Scientist: The target is an antitoxin Xre/MbcA/ParS-like toxin-binding domain-containing protein from Pandoraea terrae, possibly just one domain of it: MGANNRALTTKQPERISGLSGLIRQVQTMIEHSGNPDKFNAAQWVDQWIETPNPALGGIRPSALMDTVAGQALVSSVLSKMLSGAYA

The starting binder is a nanobody, numbered sequentially along its chain: QVQLQESGGGLVQAGGSLRLSCAASGRASLLMTMGWFRQAPGKEREFVAAVDPSGGSTYYADSVKGRFTISRDNAKNTVFLQMNSLKPEDTAVYYCAGGLSLSLSSDEEAYDYWGKGTQVTVSS

The two are predicted to dock like this:
């Protein structure tokens, strides 16, 4: 397969779509938990993806957001974190 | 609606160790920066430590660096403060706090939810 050093990945549009998905995950969770007037889900996600994450071996989620596979992994990590009260 | 409940306080000899727990209720706490503050009698409440929602970044007051460790277990929705090498000046009521602010902050104003506190007394 002749990948352009971006093996099966998409570029900026997929990263934007991936970020929107993460923002939606967070917004849905906070809305179900009593939404504070000043909470900004987009701003929260933007900071969260730049924070080293132990579930990713200490790398930042933002390092994975340029590929569809990476976005799926990051979304899964976020989902597990937001459902952590079960585990 | 987030509620926070501290436990694990008590009387301990100088040089000893104690581990505080903060049980959080409400799933919004999983999005929060969590912190510990303390207030000694007759003094203003002061920052001790904070940890980000993922547990990957921490921030400590200079007076406790190297002796205290903050951590969180999101599966249990619980925040911990491991206190080692305790000194009489660590005697205080310790408060757990949570905020939806995005940064690790030493300012009380960044935290929206507070526990009722647990007493730690370090005897010489």
């Amino acid at each position: 397969m002749g990948a352009n050093n971006r093996a099966l990945t998409t570029k900026q549009p997929e990263r934007i779509s991936g970020l929107s998905g993460l923002i939606r995950q967070v917004q849905t969770m906070i809305e179900h938990s009593g939404n504070p007037d000043k909470f900004n889900a987009a701003q929260w996600v933007d900071q969260w993806i730049e924070t080293p994450n132990p579930a990713l071996g200490g790398i930042r989620p933002s390092a994975l957001m340029d590929t569809v596979a990476g976005q799926a992994l990051v979304s899964s990590v976020l989902s597990k974190m937001l459902s952590g009260a079960y585990a | 609606q987030v509620q926070l409940q501290e436990s694990g306080g008590g009387l301990v000899q100088a040089g000893g160790s104690l581990r505080l727990s903060c049980a959080a209720s409400g799933r919004a706490s999983l999005l929060m920066t969590m912190g510990w503050f303390r207030q000694a009698p007759g003094k203003e409440r002061e920052f001790v430590a904070a940890v980000d929602p993922s547990g990957g970044s921490t921030y400590y007051a200079d007076s406790v660096k190297g002796r205290f460790t903050i951590s969180r277990d999101n599966a249990k929705n619980t925040v911990f403060l491991q206190m080692n090498s305790l000194k009489p000046e660590d005697t205080a009521v310790y408060y757990c706090a949570g905020g939806l602010s995005l940064s690790l902050s030493s300012d009380e104003e960044a935290y929206d939810y507070w526990g009722k506190g647990t007493q730690v007394t370090v005897s010489s």

Where do they meet?

Colleague: On a largely helical, hydrophobic patch around target Trp44. In the binder's CDR1, Arg27 hydrogen-bonds to the backbone of target Leu82, Leu30 rests on target Met29 and Leu82, and Leu31 nestles among target Val26, Met29, Ile30, Phe39, Trp44 and Leu82. In CDR2, Pro53 meets target Trp44 and Ser54 hydrogen-bonds to target Trp48 and Asn53. In CDR3, Leu100 covers target Pro36 and Phe39, and Leu102 target Trp44 and Gln47. All structures and binding changes here are computed, not measured.

Scientist: What does P53L+L102M do?

Colleague: It is predicted to destabilize the complex greatly. Binder Pro53 and Leu102 both lean on target Trp44, and with both replaced the nanobody cannot be placed reliably. More flexible side chains may fit that ring poorly, but their effects cannot be separated.

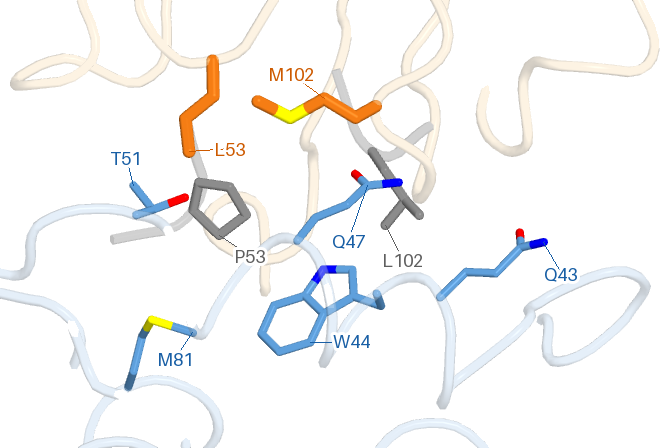
P53L+L102M near target Trp44 and Gln47, with old side chains gray, new ones orange and target residues blue. The close-ups each come from a single predicted structure, whose polar contacts are dashed; the discussion ignores those that don't recur across predictions.

Scientist: And L30I+G99S?

Colleague: This design is predicted to bind better and becomes the incumbent. Binder residue 30 trades target Met29 for Met81 and keeps Leu82, which binder Leu31 loses. Residue 99 in CDR3 has no lasting target contact in either form. Isoleucine's branching may suit this hydrophobic edge, though either substitution could be responsible.

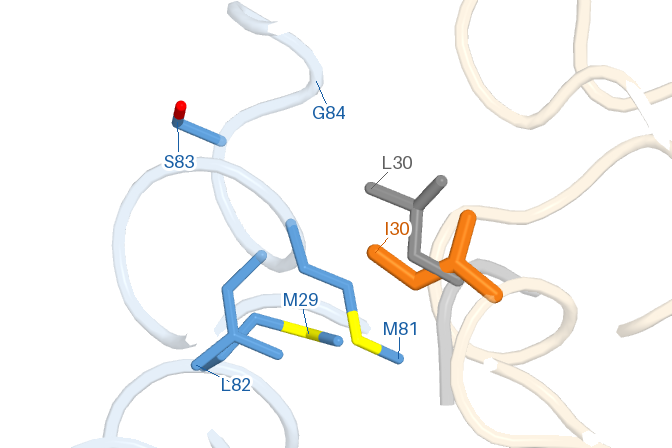
L30I beside target Met29, Met81 and Leu82.

Scientist: What about S54D+S103P on that background?

Colleague: It is predicted to bind worse. Binder Asp54 keeps serine's hydrogen bonds and adds contact with target Pro54, while Pro103 in CDR3 only grazes target Gln47, as serine does. Binder Pro53 comes off target Trp44. That loss, or a charge beside a nonpolar surface, may be the cost.

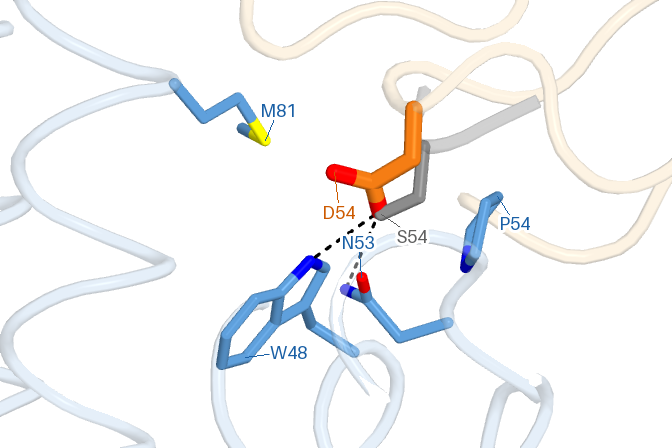
S54D with target Trp48, Asn53 and Pro54.

Scientist: How does P53M+G56M fare, both in CDR2?

Colleague: The pair is predicted to destabilize the complex. The nanobody docks differently, with residue 53 leaving target Trp44 for Ile30 and Phe39. Binder Gly56 skims target Pro52 and Pro54, but Met56 finds no steady partner. The original arrangement may lack room for these longer side chains.

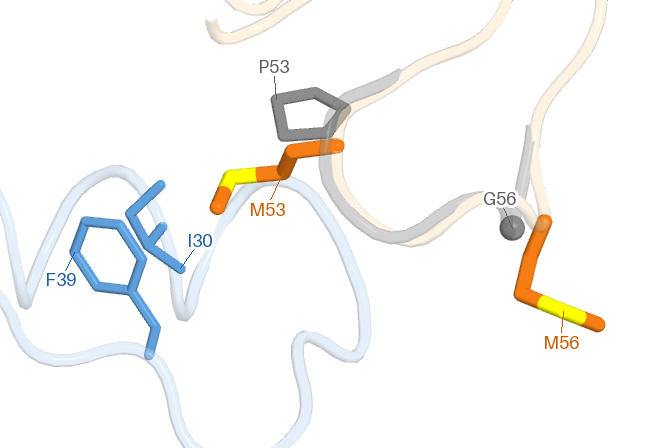
P53M+G56M with target Ile30 and Phe39, the old binder laid onto the new pose.

Scientist: What happens with L31I+Y113W?

Colleague: Much worse binding is predicted, with no dependable placement. Binder Leu31 sits in the target's hydrophobic cluster and hydrogen-bonds through its backbone to target Trp44, whereas Tyr113 in CDR3 has no persistent contact. I suspect isoleucine's branch near the backbone fits badly, but the pairing leaves that open.

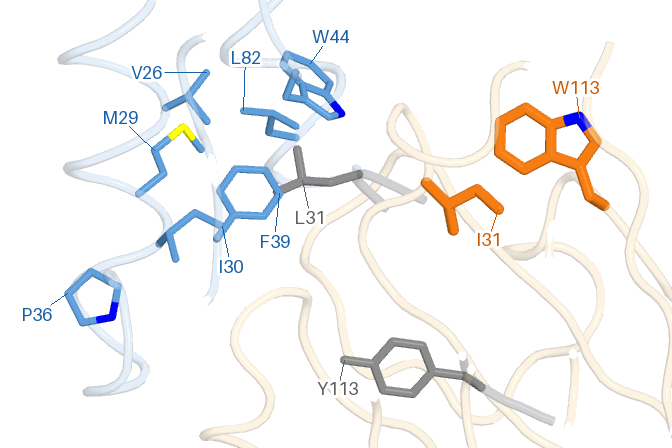
L31I+Y113W with target Val26, Met29, Ile30, Phe39 and Trp44.

Scientist: And I30P alone?

Colleague: It is predicted to bind about as well, so the incumbent stays. Proline keeps target Leu82 and exchanges Met81 for Ala85. Binder Leu31 swaps target Met29 for Leu82, binder Asn77 reaches target Gly84, and binder Leu102 loses its backbone hydrogen bond to target Gln47. Gains and losses plausibly cancel.

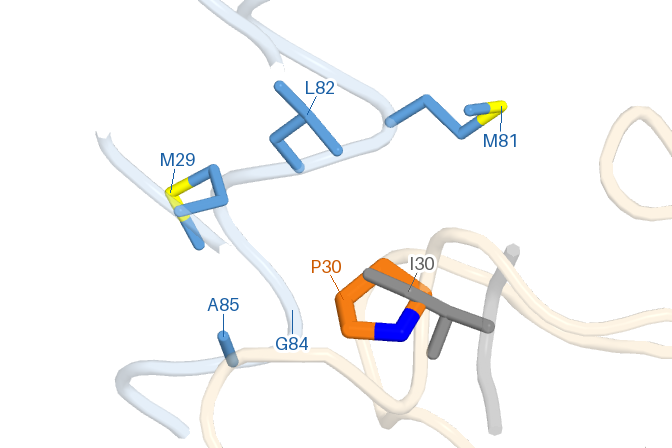
I30P near target Met81, Leu82 and Ala85.

Scientist: What does D52N+G56N give in CDR2?

Colleague: It is predicted to destabilize the complex severely. In the incumbent, Asp52 rests against target Thr51 and Gly56 lies at the fringe of target Pro52 and Pro54. The variant's position is too uncertain to show contacts. The loop may depend on aspartate's charge, glycine's backbone freedom, or both.

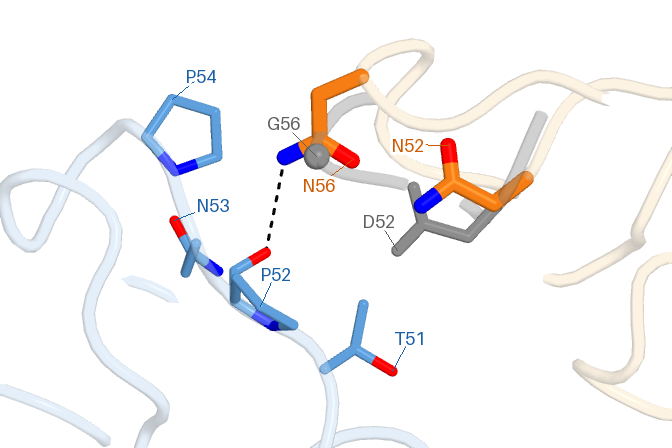
D52N+G56N beside target Thr51, Pro52, Asn53 and Pro54.

Scientist: How about L31F+D52N?

Colleague: That design is predicted to bind worse. Binder Phe31 retains leucine's hydrophobic partners and adds target Leu82, but loses the backbone hydrogen bond to target Trp44. Binder Asn52 leaves target Thr51 and only brushes Gln47. The hydrogen bonds from binder Ser54 and Leu102 also disappear, so the extra packing may not repay the polar losses.

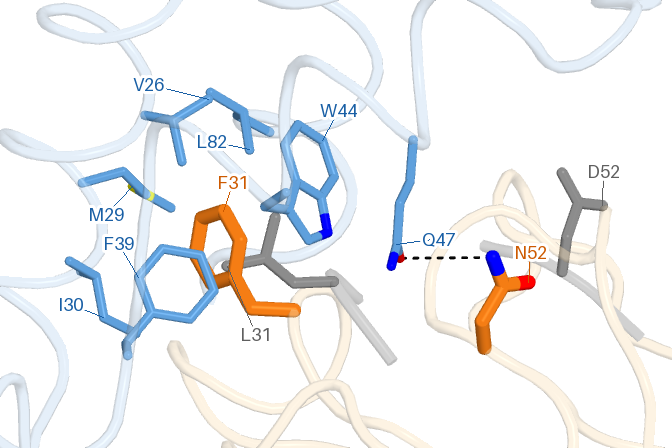
L31F+D52N with target Phe39, Trp44, Gln47 and Leu82.

Scientist: And I30V+S103A?

Colleague: Predicted binding is essentially unchanged, and neither substitution is kept. The shorter Val30 holds target Leu82 but not Met81, and Ala103 gives up a faint contact with target Gln47. Both lost contacts appear dispensable.

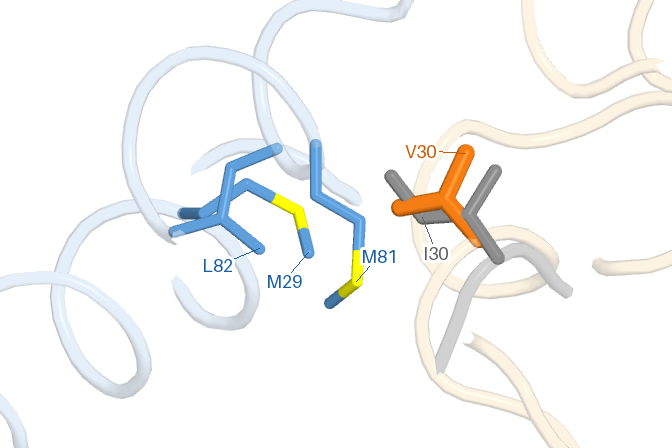
I30V with target Met29, Met81 and Leu82.

Scientist: What comes of I30L+G56R?

Colleague: It is predicted to bind far worse. No trustworthy arrangement emerges to compare with the incumbent's, where Ile30 meets target Met81 and Leu82. Since the starting binder accommodates Leu30, suspicion falls on Arg56, which puts bulk and charge where glycine passes the target's prolines.

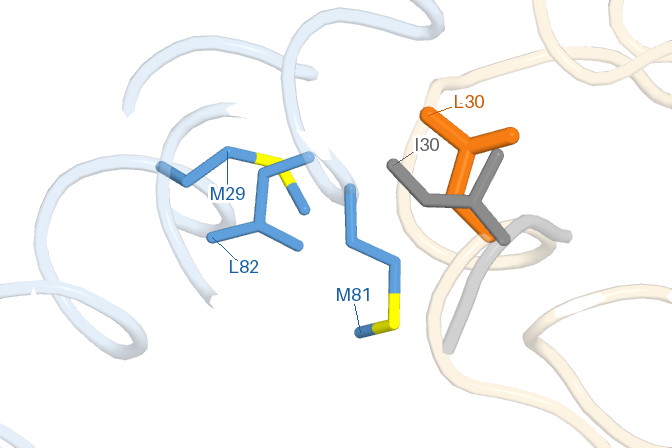
I30L beside target Met29, Met81 and Leu82.

Scientist: What about S54W?

Colleague: It is predicted to leave stability about the same, so Ser54 stays. Tryptophan replaces the hydrogen bonds to target Trp48 and Asn53 with packing against target Trp44, Gln47 and Trp48. The nanobody shifts: its Leu100 reaches target Lys38, and its Leu102 gains target Gln43 but loses Trp48 and the bond to Gln47. New packing seems to offset what is lost.

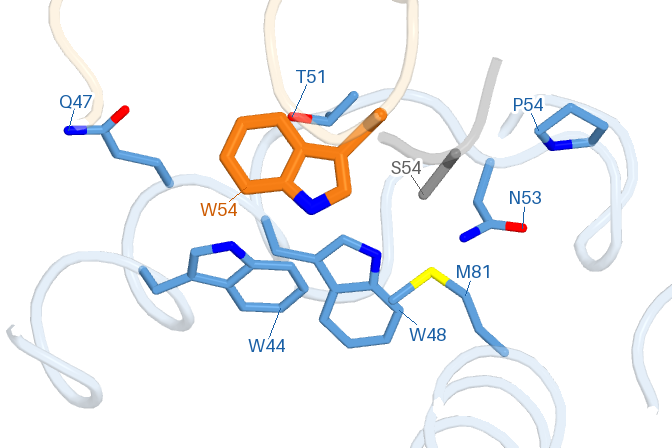
S54W among target Trp44, Gln47, Trp48 and Asn53.

Scientist: How does L100I do in CDR3?

Colleague: Worse binding is predicted. Both isomers lie against target Phe39, so the contacts do not explain the difference.

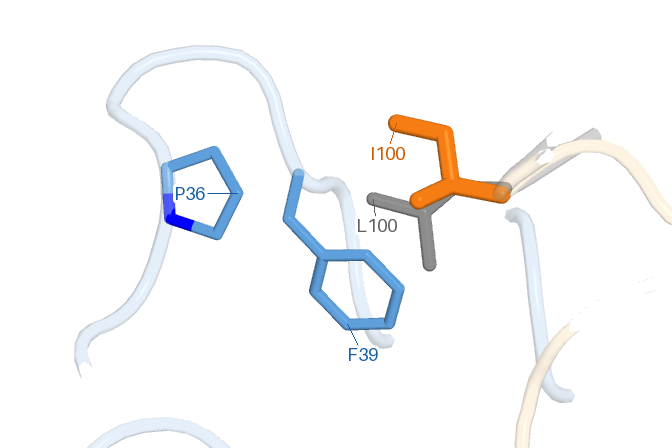
L100I with target Pro36 and Phe39.

Scientist: And L100F?

Colleague: It is predicted to stabilize the complex, making a new incumbent. Where Leu100 by now engages only target Phe39, phenylalanine covers target Pro36 too. A broad aromatic face probably suits those two rings. The gain comes even though binder Leu31 loses target Val26 and binder Ser54 loses its hydrogen bonds.

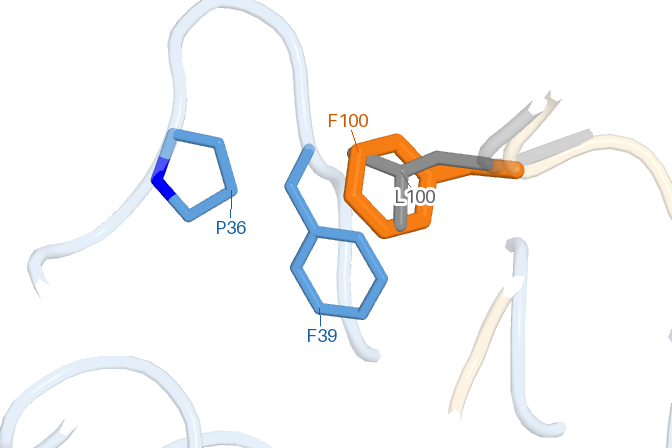
L100F with target Pro36 and Phe39.

Scientist: With Phe100 in place, what does L102V+S103P do?

Colleague: The design is predicted to bind better, and both substitutions carry forward. Val102 preserves leucine's contacts with target Trp44, Gln47 and Trp48, including the backbone hydrogen bond to Gln47. Pro103 settles against target Gln47, which serine only grazes, and binder Ser54 recovers its hydrogen bonds. The pair may stiffen CDR3 in a useful shape. S103P also appears in the less favorable design with S54D, so any benefit from proline may depend on context.

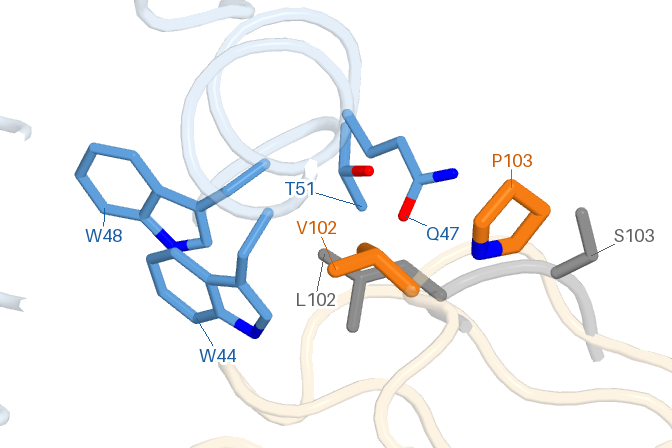
L102V+S103P against target Trp44, Gln47 and Trp48.

Scientist: What about F100G?

Colleague: It is predicted to destabilize the complex sharply, leaving no credible docking. Glycine removes the ring that covers target Pro36 and Phe39 and probably loosens the loop as well, which suggests that this position is an anchor.

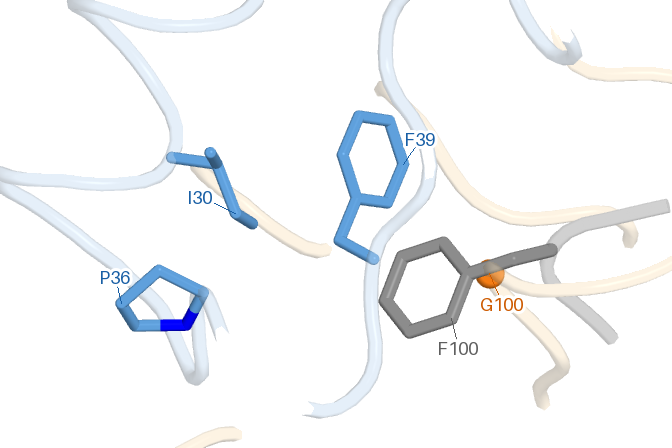
F100G near target Ile30, Pro36 and Phe39.

Scientist: And P53T?

Colleague: Far worse binding is predicted. Binder Pro53 lies against target Trp44, while the threonine variant cannot be positioned with confidence. This single substitution isolates the proline, whose ring likely both shapes CDR2 and offers tryptophan a compact nonpolar surface.

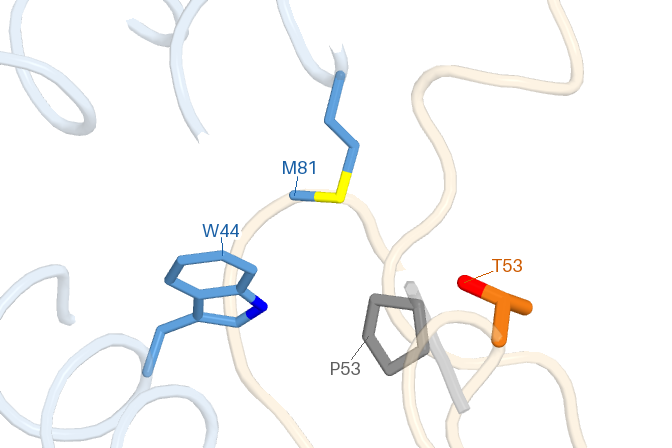
P53T with target Trp44 and Met81.

Scientist: How does D112F fare?

Colleague: It is predicted to bind much as the incumbent does, and is not adopted. Asp112 in CDR3 has only a marginal contact with target Lys38, and phenylalanine makes no sustained one. The position seems too peripheral for added hydrophobic surface to help.

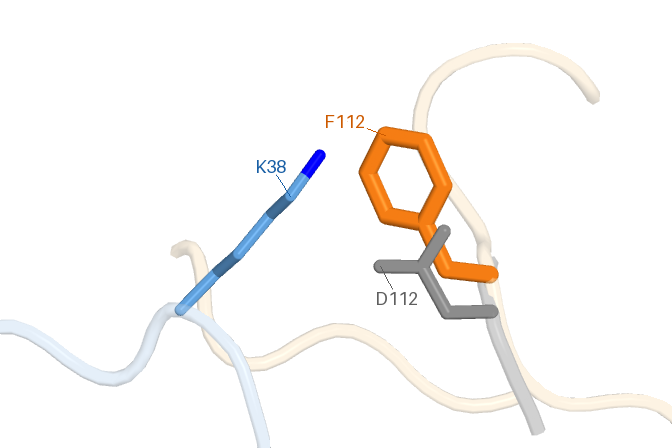
D112F near target Lys38.

Scientist: What happens with L31W+S101G?

Colleague: This pair is predicted to destabilize the complex greatly. The incumbent's Leu31 meets target Phe39 and Trp44. Tryptophan keeps those and adds target Val26, Met29, Ile30 and Leu82, plus a hydrogen bond to Ser33. Binder residue 101 just skims target Gln47 either way. Binder Phe100 and Tyr113 gain target Lys38, but binder Ile30 loses a contact it now has with target Met29, and binder Ser54 trades its hydrogen bonds for contact with target Met81. The contacts alone hardly explain so large a drop; crowding by tryptophan or a floppier CDR3 might.

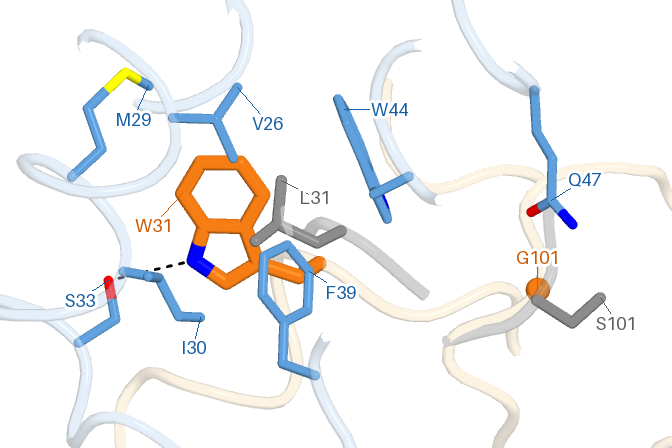
L31W+S101G with target Met29, Ser33, Phe39, Trp44 and Gln47.

Scientist: And L31S?

Colleague: It is predicted to bind much worse, and no reliable complex emerges. Small, polar serine presumably cannot replace leucine's hydrophobic fit against target Phe39 and Trp44.

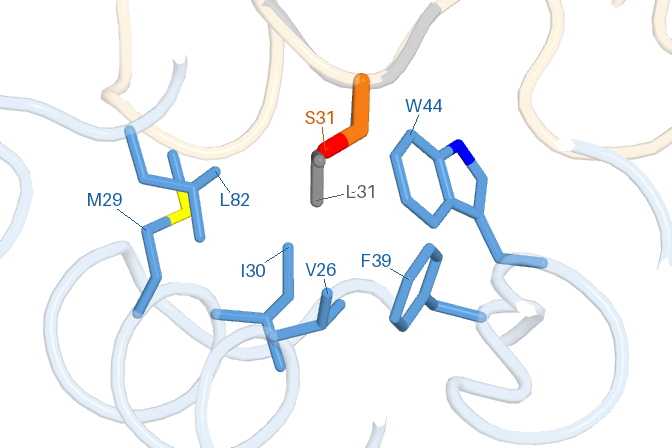
L31S laid onto the earlier design's pose, with target Val26, Met29, Ile30, Phe39 and Trp44.

Scientist: Which design is best overall?

Colleague: The one carrying L30I+G99S+L100F+L102V+S103P: QVQLQESGGGLVQAGGSLRLSCAASGRASILMTMGWFRQAPGKEREFVAAVDPSGGSTYYADSVKGRFTISRDNAKNTVFLQMNSLKPEDTAVYYCAGSFSVPLSSDEEAYDYWGKGTQVTVSS

It is predicted to bind far better than the start, with moderate confidence in the modelled interface.

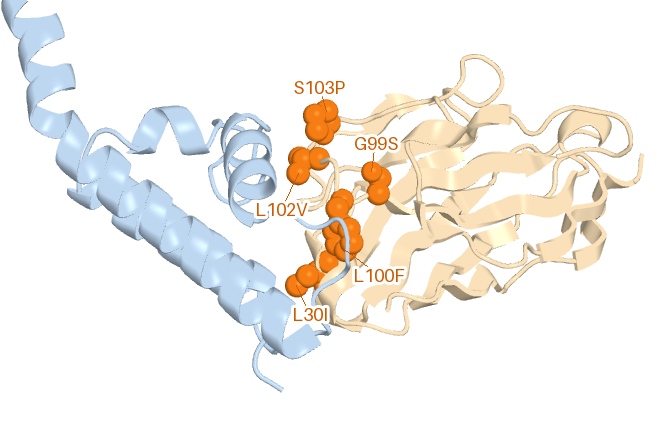
The whole final complex, target pale blue and binder pale orange, with side chains that differ from the start as orange spheres.

Scientist: So what does this target want from a binder?

Colleague: The predictions favor well-fitted hydrophobic side chains around target Phe39, Trp44 and Trp48. On the binder, that means leucine at 31 against target Phe39 and Trp44, proline at 53 against target Trp44, and phenylalanine at 100 across target Pro36 and Phe39. Binder Val102 and Pro103 are favored together along target Gln47, and backbone hydrogen bonds from binder residues 31 and 102 accompany the packing.

Binder position 30 is more forgiving, accepting several modest nonpolar residues beside target Leu82. Binder position 54 can either hydrogen-bond as serine or pack as tryptophan.

The predictions argue against stripping the side chain at binder position 31 or 100, putting isoleucine at 100, or replacing Pro53. They also disfavor designs that enlarge binder residue 31 or alter Asp52 or Gly56, although that evidence comes only from paired substitutions. Fit appears to matter more here than simply touching more of the target.